# A nanobody on the strands and helices of an alpha/beta hydrolase

The surface this nanobody covers on an Alteromonadales alpha/beta hydrolase is a stretch of β-strand rich in aromatic residues, together with neighbouring helices that carry lysines and glutamates. All structures here are computed, and each change in binding is a prediction that no measurement has confirmed.

Target: MVPPYARKDVQIEARPSTENSPEIFGKADLFLSFIENELIPFIENKYSINDNRVLSGFSAGGSFVLYTIVTKPELFNGYFAFSPAAWYDNSIVVQNFKNGLTELSGKPLFLYLSIGGNENEIITGSFKGLLSAIESNAPVNFYYAHHYSENVGHSENPYYSVPKALLAYYEFREKYNTYQPSQVM

Starting nanobody: QVQLQESGGGLVQAGGSLRLSCAASGGTVSSYAMGWFRQAPGKEREFVAASNGLTGSTYYADSVRGRFTISRDNAKNTVYLEMNSLKPEDTAVYYCAASEIYYSYGSFAGLYDFWGQGTQVTVSS

Backbone model:
């Protein structure tokens, strides 16, 4: 039996429109400002939604997710980063993420990370760097899950990741997010 | 898919020590979140310890923290539970479990997909 009034959840997916471009990484603050100041208010003004917001991204979009969770963590309840492009520019994304984790406070947060087993060592190395950063720097209210998708390539990883990320996020919401009401009445 | 086999259970006096082993086949332990659970007669299966395969971090139930240690030997594809200062309350069947997904809140049996057959630990007073 499906719940009688499951509301629409808002999910913003960060998808770069082109292949990985250094210019896209350099404009993350502008894109985040648009999301915070224009997109979210527009959606909230136009629809009756709950405060259950998820940001997901693949590759360069995954790096944007990592930027967002440590820069404006209040914007979303859940963050999904699939095969994040964290290797770029001497792994500056990993270092910025690590430093940003020490500044976090407030409500519980959830990060889902995944990587395909057929991805190259540069990508998998930076992924391990992200996990190490979480283990050494994340505060007590920071929750995460990660998956290594054996025999899966870069382009395919989001397809294998999305269902698992949603299930992991649902489990997080049911168990640990006691401050988050399930709907707006 | 990974298969798990526990060993090392037995009878021990209170205050004693045991080391449980969980040998894996059909999968590499470093790719899995690994956990130990236990079930006493008439009780629900409860979390004991977990280990993150990619980072090596460990997590323990409060009732065993400081007494039990989970560890891995990736070369032997084996996970261990070293149990010290054993109490009669530790008497249970101990199960090794594995999940493809690591959860930082991985203290629930429902998060694990693969299970061993269990090994009995009995602590006499």
């Amino acid at each position: 039996m499906v719940p009688p009034y499951a509301r629409k959840d808002v999910q913003i997916e960060a998808r770069p429109s082109t292949e990985n471009s250094p210019e896209i990484f350099g404009k993350a603050d502008l894109f985040l400002s648009f999301i915070e100041n224009e997109l979210i208010p527009f959606i909230e003004n136009k629809y009756s939604i709950n405060d259950n917001r998820v940001l997901s991204g693949f590759s360069a979009g995954g790096s944007f997710v990592l930027y967002t969770i440590v820069t404006k963590p209040e914007l979303f309840n859940g963050y999904f980063a699939f095969s994040p492009a964290a290797w770029y520019d001497n792994s500056i994304v990993v270092q910025n993420f690590k430093n940003g984790l020490t500044e976090l406070s407030g409500k519980p947060l959830f990060l889902y990370l995944s990587i395909g087993g057929n991805e190259n060592e540069i990508i998998t190395g930076s992924f391990k760097g992200l996990l190490s950063a979480i283990e050494s720097n994340a505060p007590v209210n920071f929750y995460y899950a990660h998956h290594y998708s054996e025999n899966v390539g870069h382009s395919e990883n989001p397809y294998y990741s999305v269902p698992k990320a949603l299930l992991a996020y649902y489990e997080f919401r049911e168990k640990y997010n006691t401050y988050q009401p399930s709907q707006v009445m | 898919q990974v298969q798990l086999q526990e060993s090392g259970g037995g009878l021990v006096q209170a205050g004693g020590s045991l080391r449980l082993s969980c040998a894996a086949s059909g999968g590499t332990v470093s790719s899995y979140a690994m956990g130990w659970f236990r079930q006493a007669p008439g009780k629900e299966r409860e979390f004991v310890a977990a280990s993150n395969g990619l980072t090596g971090s460990t997590y323990y139930a409060d009732s065993v923290r400081g007494r039990f240690t989970i560890s891995r030997d990736n070369a032997k594809n084996t996970v261990y539970l070293e149990m010290n200062s054993l109490k009669p309350e530790d008497t249970a069947v101990y199960y090794c479990a594995a999940s493809e997904i690591y959860y930082s809140y991985g203290s629930f049996a429902g998060l694990y997909d693969f299970w061993g057959q269990g090994t009995q630990v009995t602590v006499s007073s």

Numbering is sequential along each chain, with no antibody scheme applied. The binder's CDR3 runs along the target's strand, pairing backbones with Y144 and H146, and its Y105 reaches the target's F110, Y143 and Y176. CDR2 meets the target's H146 and the helix bearing L131 and E135. Each mutant is compared with the template, the best design so far, and substitutions always refer to the binder.

## E100D, I101V, S104A and F108H

These four CDR3 substitutions give a predicted loss of affinity. D100 engages the target's H147, Y148 and K164, which E100 only grazed, and V101 keeps the isoleucine's partners. A104, however, lacks the hydroxyl that bonded to the target's Y144 backbone, and H108 stays marginal. The missing bond may outweigh the gains, though no substitution is isolated.

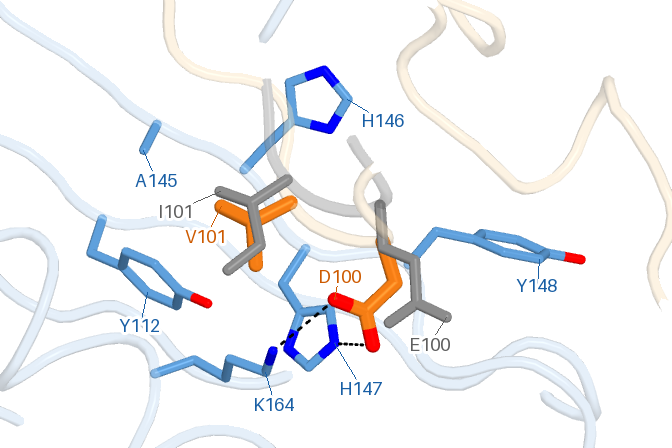
I101V and E100D near the target's H147, Y148 and K164, with old side chains gray, new ones orange and target residues blue. Each close-up shows one of several predicted models, with close polar atoms joined by dashes; the text follows the consensus of the predictions, so the two can differ.

## L54I, E100R, F108W and L111K

Here the modelled binding is weaker than the template's. In CDR2, I54 adds a contact with the target's K128. In CDR3, R100 and K111 form salt bridges to the target's E150 and E171, and W108 reaches E171 and Y176. These added contacts do not explain the loss.

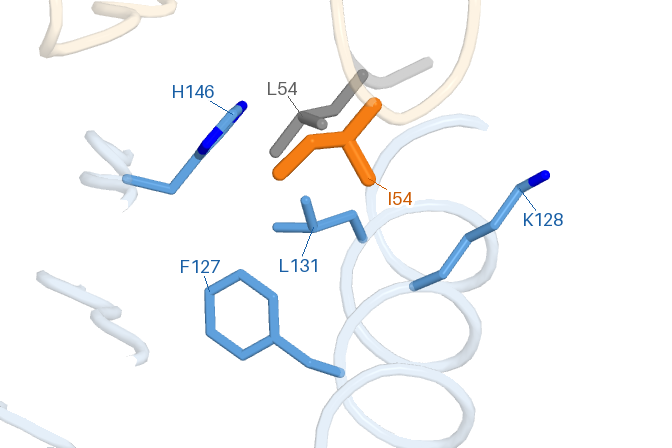
L54I beside the target's K128, L131 and H146.

## Y105F and S107E

With these two CDR3 substitutions, predicted affinity rises. F105 gives up the tyrosine's hydrogen bond to the target's A168 backbone, but keeps F110, Y143 and Y176 and adds E171, F172 and K175. A ring without a hydroxyl may settle better among these aromatics. E107 also hydrogen-bonds to the target's Y176, which serine only brushed, so either change could be responsible. Both enter the template.

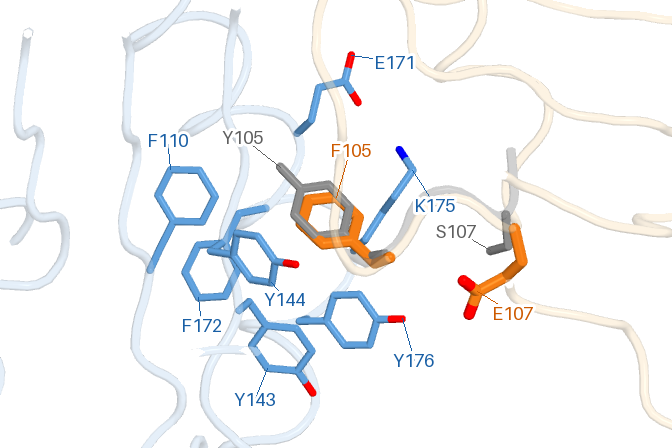
Y105F and S107E among the target's F110, Y143, F172 and Y176.

## T28K, E100H, S104V and L111W

This mutant shows a large predicted loss. The template's T28, in CDR1, hydrogen-bonds to the target's E150, while its E100 now pairs with K164, S104 bonds to the Y144 backbone and L111 rests against E171 and K175. The mutant cannot be placed reliably on the target, so there are no new contacts to interpret.

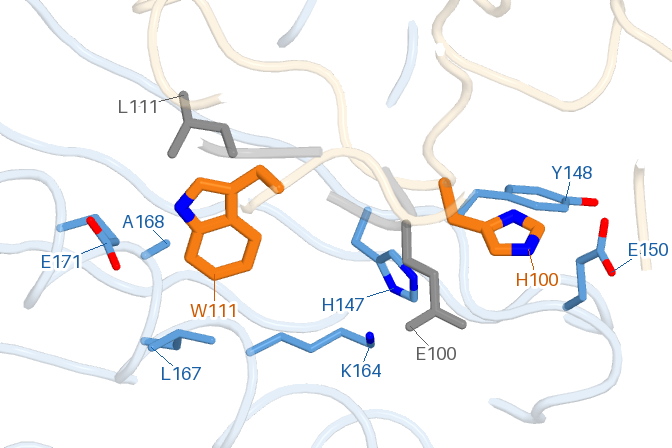
L111W and E100H with the target's H147, K164 and E171.

## I101P and F105L

Binding is computed to be far weaker with this pair. P101 loses the isoleucine's contact with the target's K164, and L105 retains only Y143 of the phenylalanine's partners. Leucine probably fills the aromatic site poorly, and proline may also strain CDR3 just before it pairs with the target's strand.

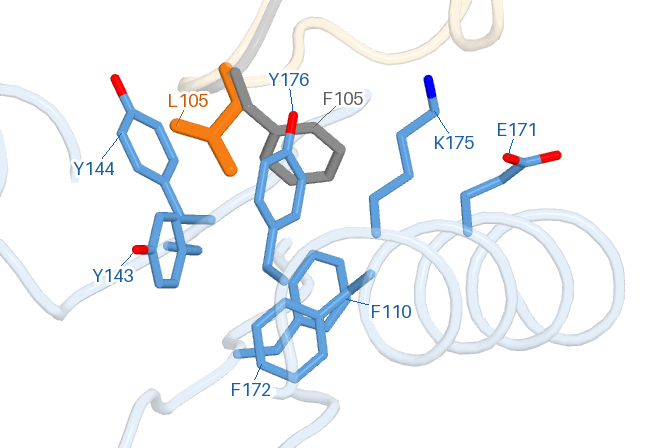
F105L facing the target's F110, Y143, F172 and Y176.

## F108I

Expected affinity holds about steady with F108I alone. Isoleucine stays against the target's K175 and lets go of Y176, suggesting that this CDR3 position has little need of a ring. The template is unchanged.

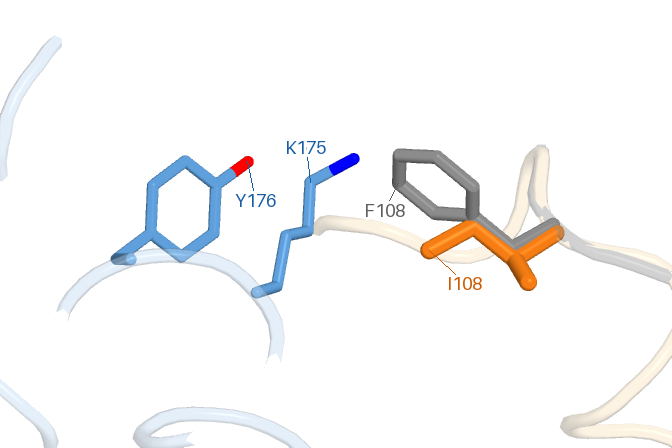
F108I next to the target's K175 and Y176.

## Y102E and L111D

These two acidic substitutions bring a large predicted loss. E102 preserves the backbone pairing with the target's H146 but loses the ring's contact with Y144. D111 forms a salt bridge to the target's K175 but sits close to the like-charged E171, which the binder's F105 no longer touches. Lost packing and repulsion may both contribute.

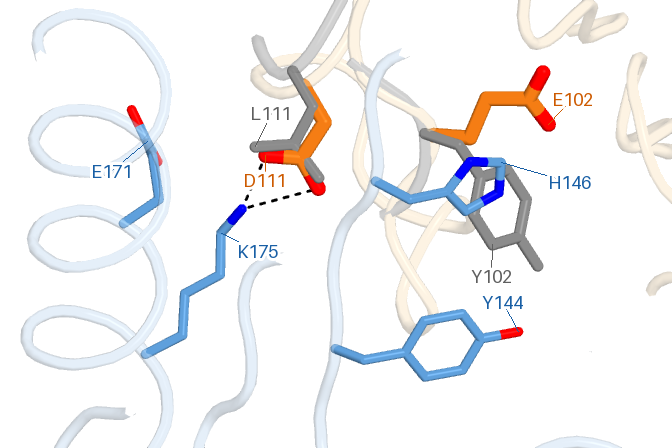
Y102E and L111D with the target's Y144, H146, E171 and K175.

## S57P and Y102E

This combination is modelled to bind far more weakly than the template. E102 again leaves the target's Y144, though it adds a hydrogen bond to H146. P57 cannot make the serine's bond to the target's E135, and elsewhere in CDR2, T55 loses E135 and N52 its bond to H146. Both Y102E mutants fare badly, which points to the missing ring, but each carries a second plausible cause.

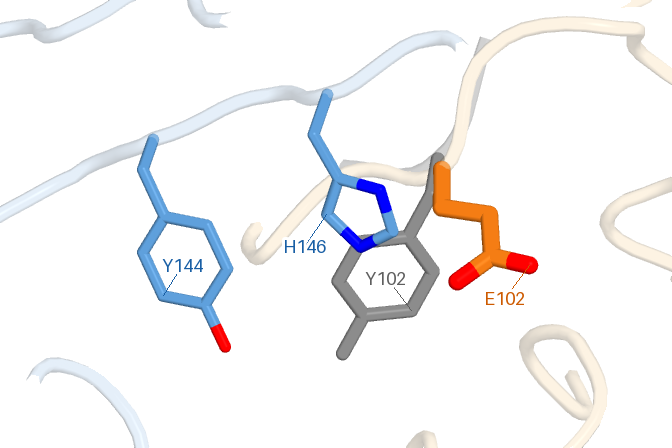
Y102E against the target's Y144 and H146.

## F105D

Predicted affinity falls with F105D. Aspartate trades the phenylalanine's whole nonpolar footprint, including the target's F110, Y143 and F172, for a salt bridge to K175. Since nothing else is substituted, this is good evidence that the charge pair cannot replace the ring.

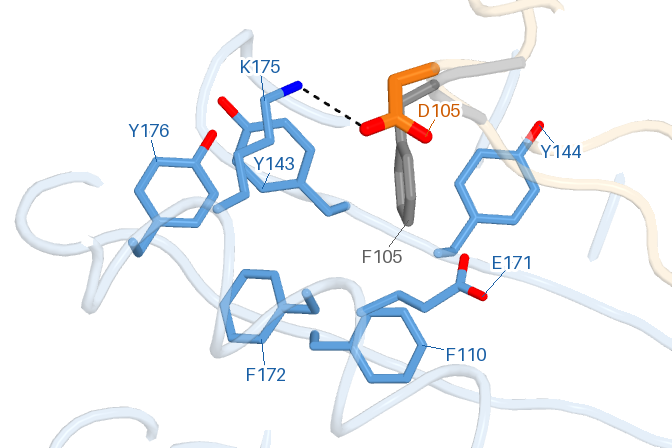
F105D near the target's F110, Y143, F172 and K175.

## N52D, Y59M, Y103D and S104N

The computed result for these four is a loss of affinity. In CDR2, D52 keeps the bond to the target's H146, and position 59 remains out of contact. N104 bonds to the target's backbone at F142 as well as Y144, but D103 holds only A145, losing A168 and E171. The binder's T55 also loosens from the target's E135. Removing the ring between strand and helix may cost more than the mutant's new polar contacts repay.

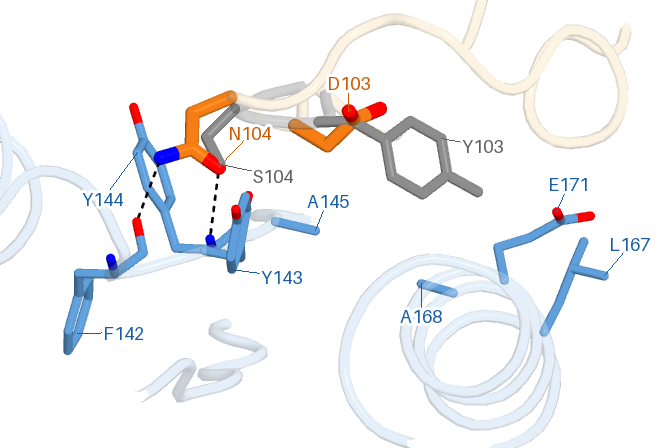
S104N and Y103D with the target's F142, Y144, A145 and A168.

## Y102F

Y102F is predicted to bind more strongly than the template. Phenylalanine keeps the contacts with the target's Y144 and H146, backbone pairing included, and the binder's S31 gains a hydrogen bond to the target's E150. The tyrosine hydroxyl had no evident partner, so removing it may lower the cost of shedding water. F102 is carried forward.

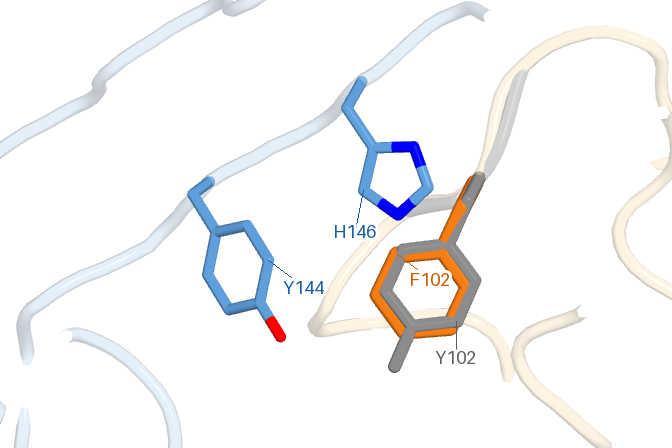
Y102F beside the target's Y144 and H146.

## L54Y, T55I, I101W and F105H

With this set, expected affinity drops sharply. Y54 keeps the leucine's partners, I55 loses the threonine's hydrogen bond to the target's E135, and W101 extends to its Y112. H105 makes no lasting contact with the aromatic site. The binder shifts, and its S31, E100 and Y103 lose their links to the target's E150, K164 and A168 respectively. Bulk at 101 and polarity at 105 are both plausible causes.

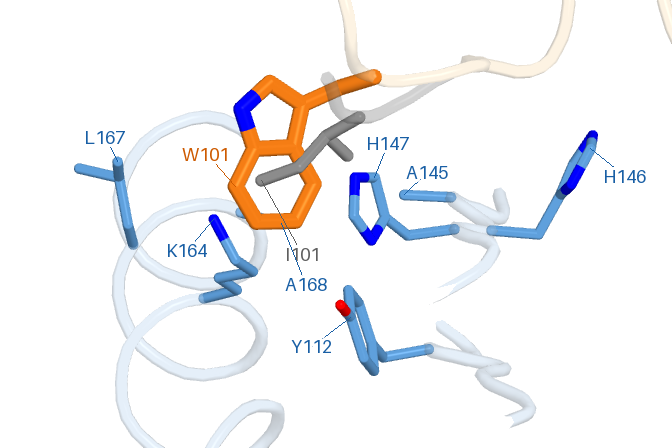
I101W near the target's Y112, H147 and K164.

## S57L

S57L on its own gives a predicted loss. Leucine still touches the target's E135 but cannot hydrogen-bond to it as serine does. That carboxylate seems to need a donor from CDR2, which proline also failed to supply.

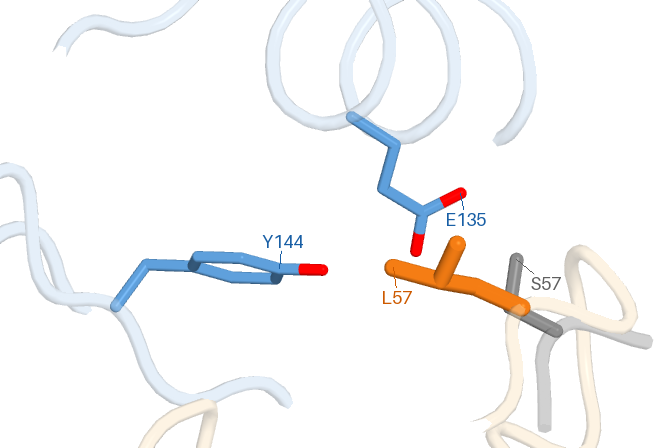
S57L alongside the target's E135 and Y144.

## S31T, L54V, F108I and A109P

Modelled binding is stronger with these four. T31 keeps the bond to the target's E150 and adds contact with Y148, while V54 adds K128 to L131, H146 and Y148. I108 stays against the target's K175, and position 109 remains off the interface. The binder's E100 and I101 both pick up the target's H147, though its Y103 leaves E171. F108I was about neutral alone, so the other three are likelier contributors, but they cannot be separated. All four enter the template.

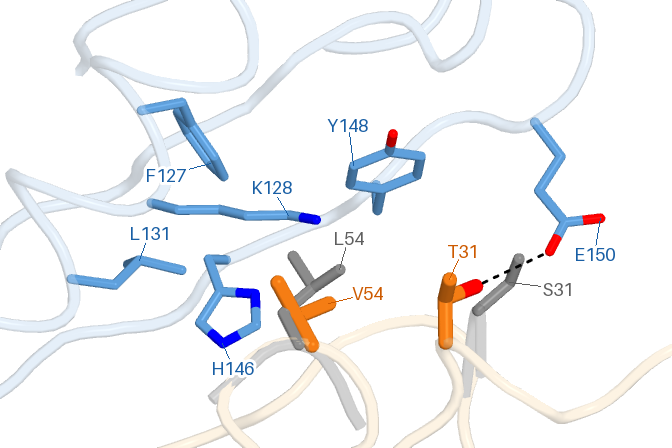
L54V and S31T with the target's K128, L131, Y148 and E150.

## T28D and I101L

Predicted affinity falls steeply with this pair. Position 28 has no stable contact before or after, and L101 adds the target's Y112 to H147 and K164. Yet the binder's T31 loses the target's Y148, V54 loses K128 and E100 loses its bond to H147. Leucine's different branching may unseat the loops, although an effect of the new charge cannot be excluded.

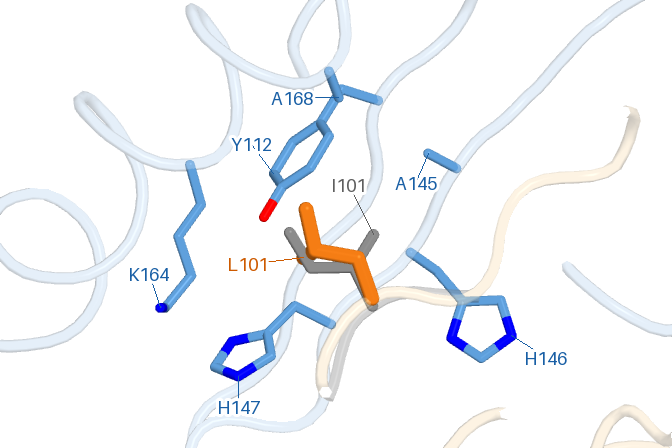
I101L among the target's Y112, H147 and K164.

## The resulting design

The best design carries S31T, L54V, Y102F, Y105F, S107E, F108I and A109P. It is predicted to bind far better than the starting nanobody, with a confidently modelled interface.

Final nanobody: QVQLQESGGGLVQAGGSLRLSCAASGGTVSTYAMGWFRQAPGKEREFVAASNGVTGSTYYADSVRGRFTISRDNAKNTVYLEMNSLKPEDTAVYYCAASEIFYSFGEIPGLYDFWGQGTQVTVSS

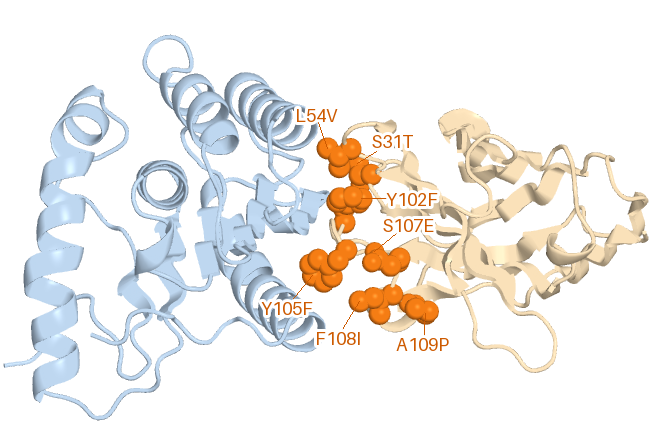
The final complex, with the target pale blue, the binder pale orange and side chains that differ from the start as orange spheres.

## What this target wants

The predictions favor a CDR3 that pairs with the target's backbone at Y144 and H146 and lays rings beside it. Phenylalanine suits binder position 102, against those same residues, and 105, against F110, Y143 and F172. The best design also retains Y103 over the target's A145 and A168, S104 bonded to its strand, and E100 and I101 at its H147 and K164. Every mutant altering these four binder positions is predicted to bind less well, though none was changed alone.

Around this core, the models favor small polar side chains: T55 and S57 for the target's E135, N52 for H146 and T31 for E150. Compact hydrophobic residues serve at binder positions 54 and 108.

The predictions argue against replacing the rings at 102, 103 or 105 with acids, placing an acid at 111 beside the target's E171, or removing the hydrogen-bond donor at 57. Added salt bridges are a poor guide here, since several mutants gain them and still lose predicted affinity.